Side-chain changes in a minibinder against glutamyl-tRNA amidotransferase

A surface crowded with charges is an awkward partner, because covering a charged group strips away water that must be replaced by other contacts. The site on this glutamyl-tRNA amidotransferase from Succinivibrionaceae posed that problem: it was mostly helical, with lysines, arginines and acidic residues interspersed with hydrophobic side chains. The target sequence may represent a single domain of the protein.

Target: MSLREDLNVRIKESMLAKNKERTSALRLLLSEIKKVEVDQRITLDDSQIIAIVTKMVKQREESAAQYEAAGREELAQGEKFEISVLQEFLPAQMSEAEVDELIAKALSETGASGMKDMSKVMSFVKPLATGRTDMGSLSKKIKDALNK

Starting minibinder, 93 residues: MPEFRSPEEMMAYFLAAVMEALRREYERAIRRYSGRERRKYRRNALLYAEISTREFARIFLDPGVSEEDIEEEVEENLEEYREWLERYRRRHR

Computed backbone of the complex, before any changes:
Amino acid sequence: MSLREDLNVRIKESMLAKNKERTSALRLLLSEIKKVEVDQRITLDDSQIIAIVTKMVKQREESAAQYEAAGREELAQGEKFEISVLQEFLPAQMSEAEVDELIAKALSETGASGMKDMSKVMSFVKPLATGRTDMGSLSKKIKDALNK
Amino acid sequence: MPEFRSPEEMMAYFLAAVMEALRREYERAIRRYSGRERRKYRRNALLYAEISTREFARIFLDPGVSEEDIEEEVEENLEEYREWLERYRRRHR
Repeated sequence: MSLREDLNVRIKESMLAKNKERTSALRLLLSEIKKVEVDQRITLDDSQIIAIVTKMVKQREESAAQYEAAGREELAQGEKFEISVLQEFLPAQMSEAEVDELIAKALSETGASGMKDMSKVMSFVKPLATGRTDMGSLSKKIKDALNK
Repeated sequence: MPEFRSPEEMMAYFLAAVMEALRREYERAIRRYSGRERRKYRRNALLYAEISTREFARIFLDPGVSEEDIEEEVEENLEEYREWLERYRRRHR
């Protein structure tokens, strides 16, 4: 079952459960998919939908942090609810421990010792981590480890 | 959780929720985009809403809402969204 088909099933299930908030959150993902398809005149595949979901989650994390900093906790919780729904469409997320273990394994397996090896380390981790963690955060951790 | 007397009432309830979500997403998008991307989004917002709302509304064929009733409800909701967009743009020009 494609992610597009899965999304439609979950929207219908959410409606039958009379869950307005969940239905609205799922609908936002459908809307963003359609926006991209219209703008680019294409039909998205699963990997492209995962990229959209990843971007939407990051945007909502930023909004939630801004709302928290402003004391707007109800709005922050709304963003976090949407994040939880969107994360259902991502592959299993890596814990911080799993990320740290992957980085350690990559440094060991590639023999990396400095920034000249950044590309080699990223090539090792990318197929294992893409869609499962924030790749910007991951690259920063690797960069920090290599600059030690 | 509301009880629905008919599939048509359920459709109206969920389409109203979709319109609330579209208004919030428009506001988010306008804050995030700048320059050319913002102008493009502003220009196409109704088109994006129309396509996604029609795709969503087709779910109601399954519980038996007619295509005619779906189209009528979709058009009413999209007109309300269009009016909201016009008012929003005037307030924020």

All structures and outcomes here were predicted by a model, not measured, and real binding may differ. Each step made one change to the incumbent, the best design up to that point, and was judged against it.

The first step, E55Y in the binder's second helix, was computed to be unfavorable. The glutamate had rested against target L30 and K34 and formed a salt bridge with the lysine. The tyrosine variant could not be placed reliably on the target, so its contacts were unknown, but losing the charge pair was a plausible cause.

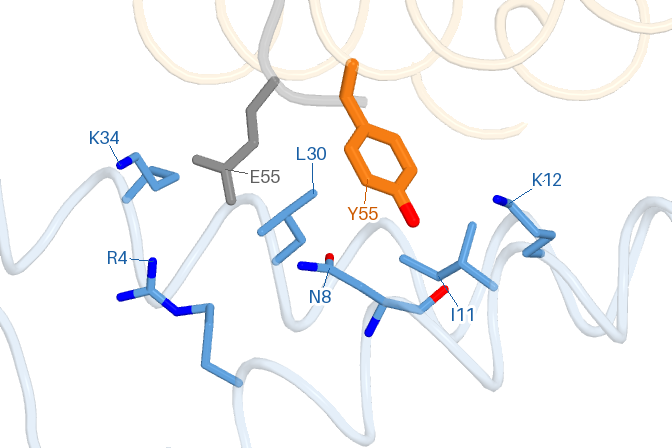
E55Y overlaid on the earlier pose, with the old side chain in gray, the new one in orange and target residues, including R4, L30 and K34, in blue. Each close-up shows one of several predicted models, with close polar atoms joined by dashes; the text goes by what most predictions agree on, which may be fewer bonds.

Y33D, in the loop after the binder's first helix, was also computed to be unfavorable. The tyrosine had lain against target K35 and hydrogen-bonded to it, whereas the aspartate variant gave no dependable complex. An opposite charge apparently could not stand in for a ring able to cover the lysine's hydrocarbon stem.

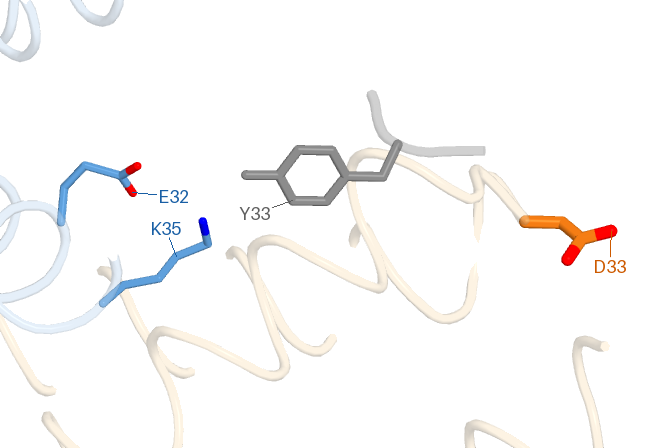
Y33D overlaid on the earlier pose, beside target E32 and K35.

The computed effect of E55I was strongly unfavorable. Isoleucine could not reproduce the salt bridge to target K34, and the binder's placement became uncertain. With both an aromatic and an aliphatic replacement faring poorly, the carboxylate seemed to be what mattered here.

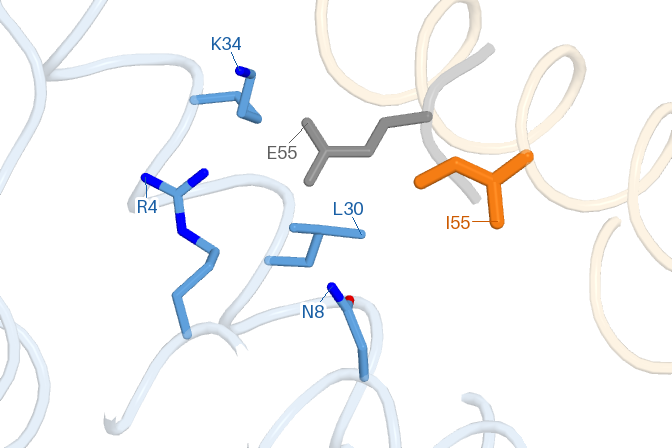
E55I overlaid on the earlier pose, near target R4, N8, L30 and K34.

Y13E, in the first helix, came out of the computation as unfavorable. The tyrosine had leaned on target K20. Although glutamate can in principle pair with lysine, no trustworthy arrangement of the complex emerged.

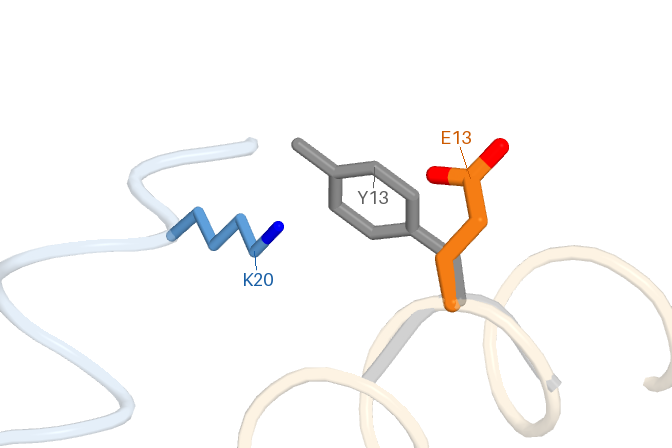
Y13E overlaid on the earlier pose, next to target K20.

Y13D was computed to be neutral and was not kept. The aspartate made no lasting contact. Binder A17 and E20 lost their hold on target K20, and binder F4 left target K18, while binder L47 met target V38. The ring was thus not indispensable, and the contacts did not explain why the two acids fared differently.

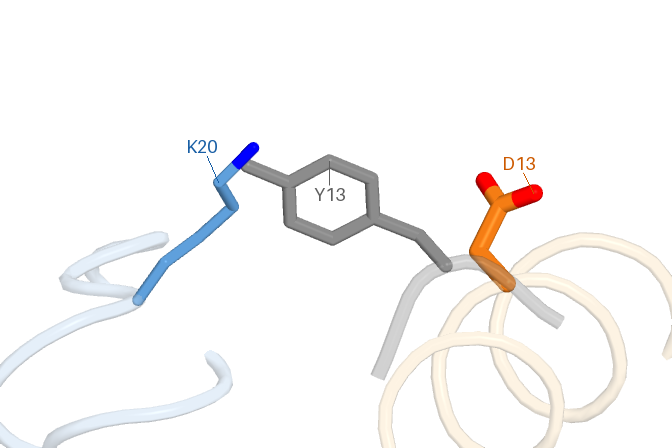
Y13D and target K20.

The next step, E25F in the first helix, was computed to be unfavorable. The glutamate had touched target L28 while sitting near the like charge of target E32. Phenylalanine removed that repulsion and spread over target L28, S31, E32 and K35. Other contacts shifted, with binder Y13 and A21 gaining partners and binder F14, A17 and V18 losing some. The bulky ring may have disturbed the seating of the helix.

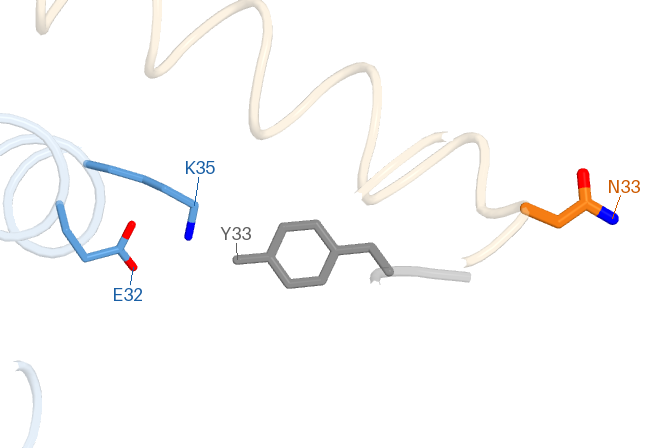
E25F among target L28, S31, E32, K35 and R60.

I51A, in the second helix, was computed to be strongly favorable and became the incumbent. Alanine still touched target K34, as isoleucine had. Binder L47 now reached target V38, while binder A17 left target K20. The smaller side chain may have let the helix settle more comfortably, though the L47 contact had also appeared with Y13D without a net benefit.

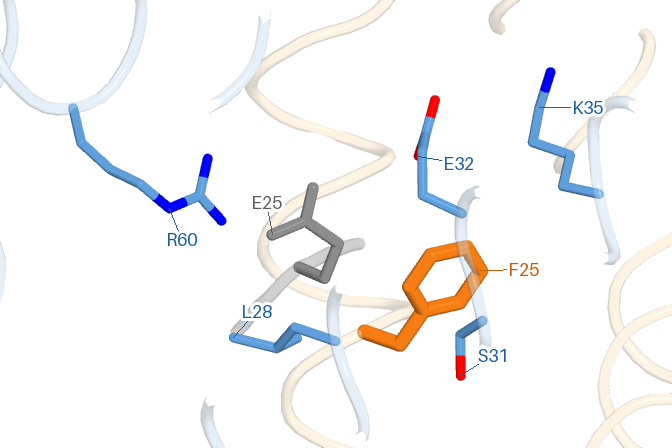
I51A beside target K34 and V38.

At the neighboring position, S52Y was computed to be neutral, and the incumbent stood. Serine had contacted target S31 and K34, and tyrosine extended this to target R27 and L30. However, binder E55 came near the like charge of target E37, and binder F4 lost target K18, which perhaps offset the added coverage.

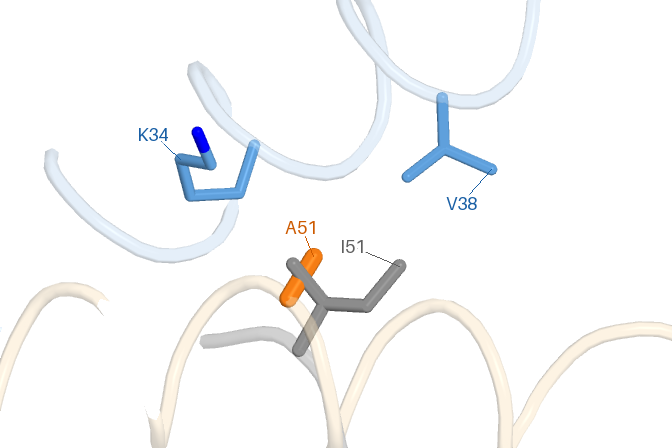
S52Y with target R27, L30, S31 and K34.

For Y41G, in the second helix, the computed result was strongly unfavorable. The tyrosine had pressed against target K35. Glycine made no stable contact, and binder Y33 lost its packing against that lysine too, suggesting that the two rings worked together. Glycine may also have loosened the helix.

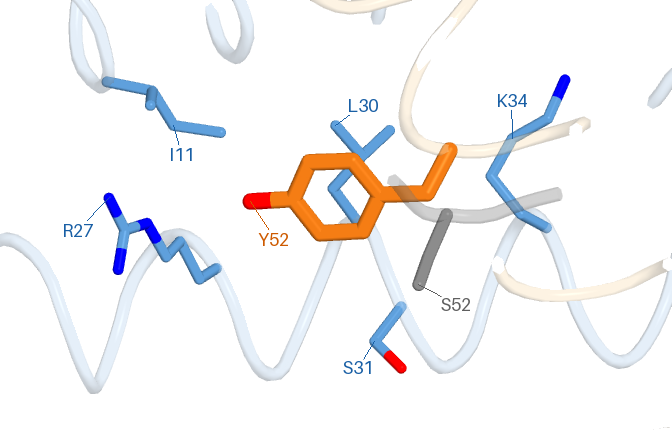
Y41G and target K35.

E25S was computed to be unfavorable. In this incumbent the glutamate hydrogen-bonded to target S31, whereas serine only grazed target L28 and S31. New contacts from binder P2 to target A17 and K18 did not compensate. Taken with E25F, this suggested that a long polar side chain suited the position.

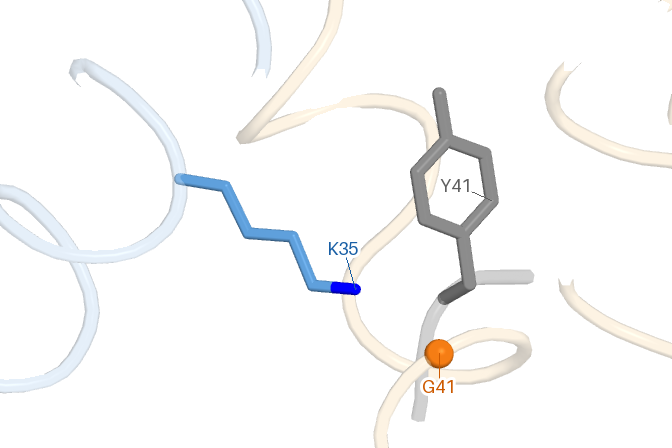
E25S near target R27, L28 and S31.

P63F, toward the end of the second helix, was computed to be favorable and was carried forward with I51A. Proline had made no consistent contact, but phenylalanine lay against target K12 and L16. Covering the leucine and the lysine's stem probably enlarged the hydrophobic interface, outweighing a closer approach of binder E55 to target E37.

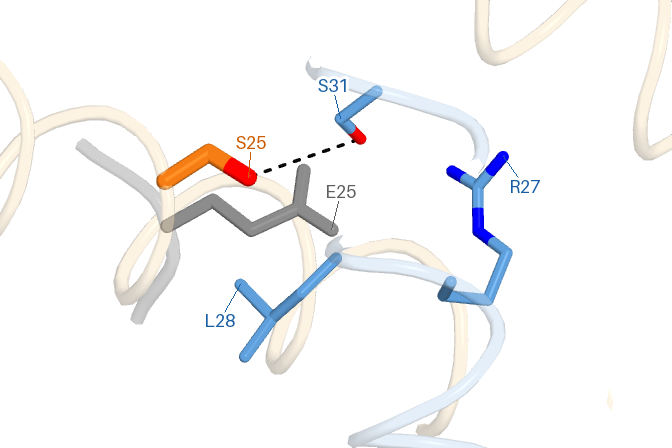
P63F with target K12, M15 and L16, the old binder overlaid on the new pose.

In the first helix, V18G was computed to be favorable and joined the incumbent. Valine had sat against target R27, which glycine scarcely reached. Binder F14 gained contact with target K18, binder A21 met target L28, and binder R24 formed a salt bridge with target E82. Binder E25 gave up its salt bridge to target R27 and its hydrogen bond to target S31. Removing bulk perhaps allowed a better overall fit of the helix.

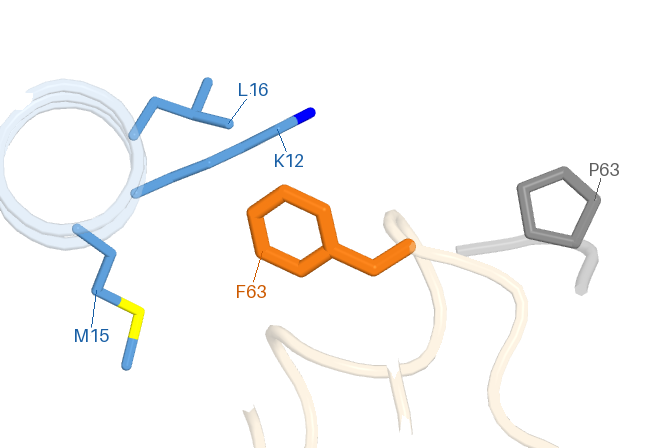
V18G and target R27.

F56P, in the second helix, was computed to be strongly unfavorable. The ring had nestled among target I11, M15, T23 and R27, while proline reached only target L30. Nearby contacts rearranged, with binder F14 losing target K18 and T23. The likely costs were an uncovered hydrophobic patch and a helix distorted by proline, which this step could not separate.

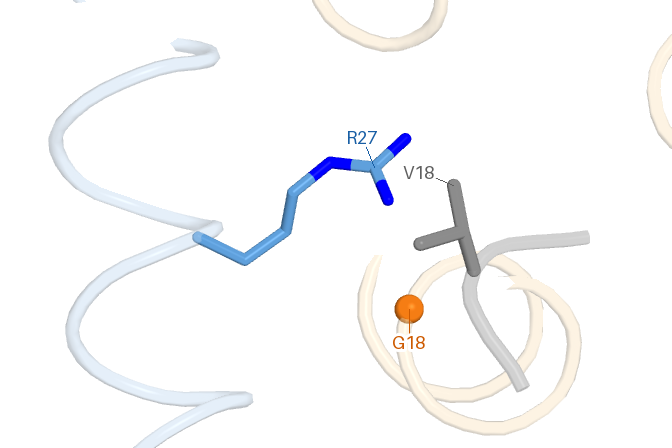
F56P among target I11, M15, T23, R27 and L30.

I59W, in the same helix, made little computed difference and was not kept. Isoleucine had contacted target I11, K12 and M15. Tryptophan retained target K12, met target N8 and hydrogen-bonded to its backbone, while binder S52 gained target L30. This looked like an even trade.

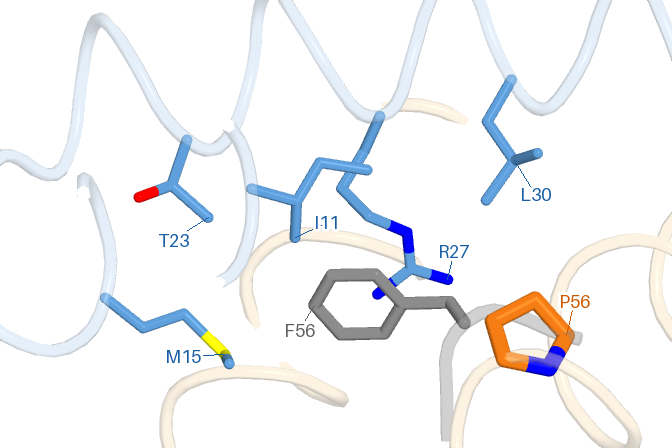
I59W with target N8, I11, K12 and M15.

F63L was computed to be neutral, so phenylalanine stayed. Where the ring had covered target K12 and L16, leucine only brushed K12. Binder P2 also lost its backbone hydrogen bond to target K18, and binder F56 left target T23. The contacts did not explain why this cost so little, and the earlier gain from P63F may have owed something to removing proline.

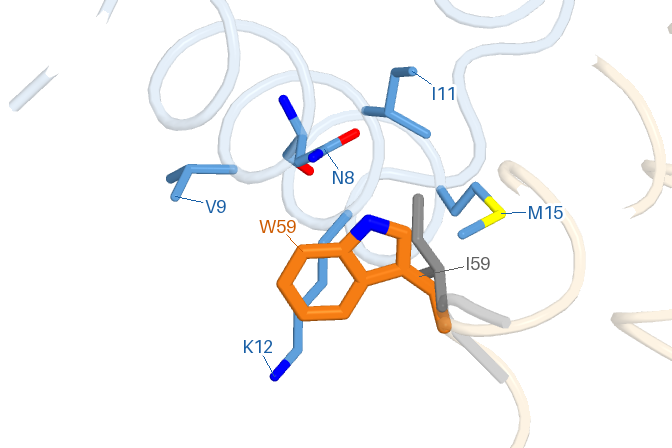
F63L near target K12, M15 and L16.

The best design overall carried I51A, P63F and V18G, and was computed to be far more favorable than the start.

Best design: MPEFRSPEEMMAYFLAAGMEALRREYERAIRRYSGRERRKYRRNALLYAEASTREFARIFLDFGVSEEDIEEEVEENLEEYREWLERYRRRHR

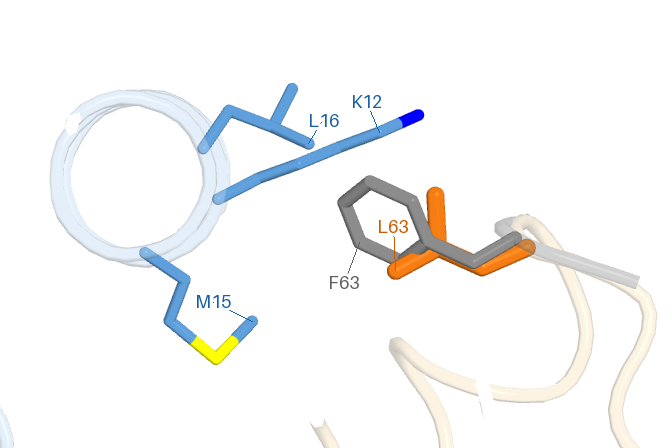

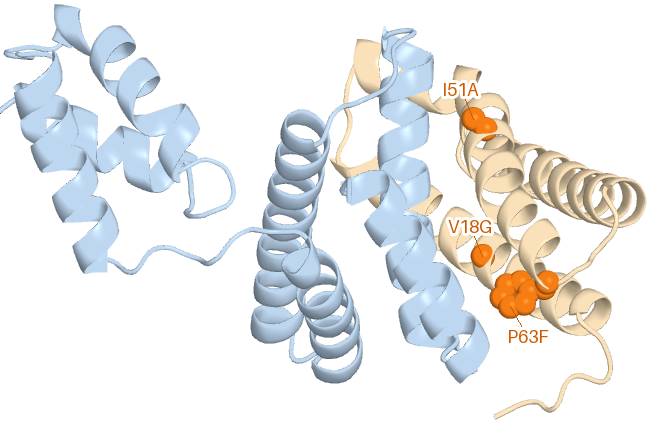

The whole final complex, with the target pale blue, the binder pale orange and the side chains that differ from the start as orange spheres.

The predictions favored a binder that combined hydrophobic packing with well-placed charges. Binder F56, supported by F14, I59 and F60, covered the patch around target M15, with tryptophan tolerated at position 59. Phenylalanine or leucine suited binder position 63. Target K35 was best served by the binder's tyrosines Y33 and Y41, and target K34 by a glutamate at binder position 55. Glutamate was also preferred at binder position 25, where it ended up paired with target R60.

Small side chains were favored at binder positions 18 and 51, while extra bulk at 52 brought no predicted gain. The predictions argued against replacing either glutamate at 25 or 55 with an uncharged residue, shrinking the tyrosines at 33 and 41, putting proline at 56, or swapping a ring for an acid merely because a target lysine lay nearby.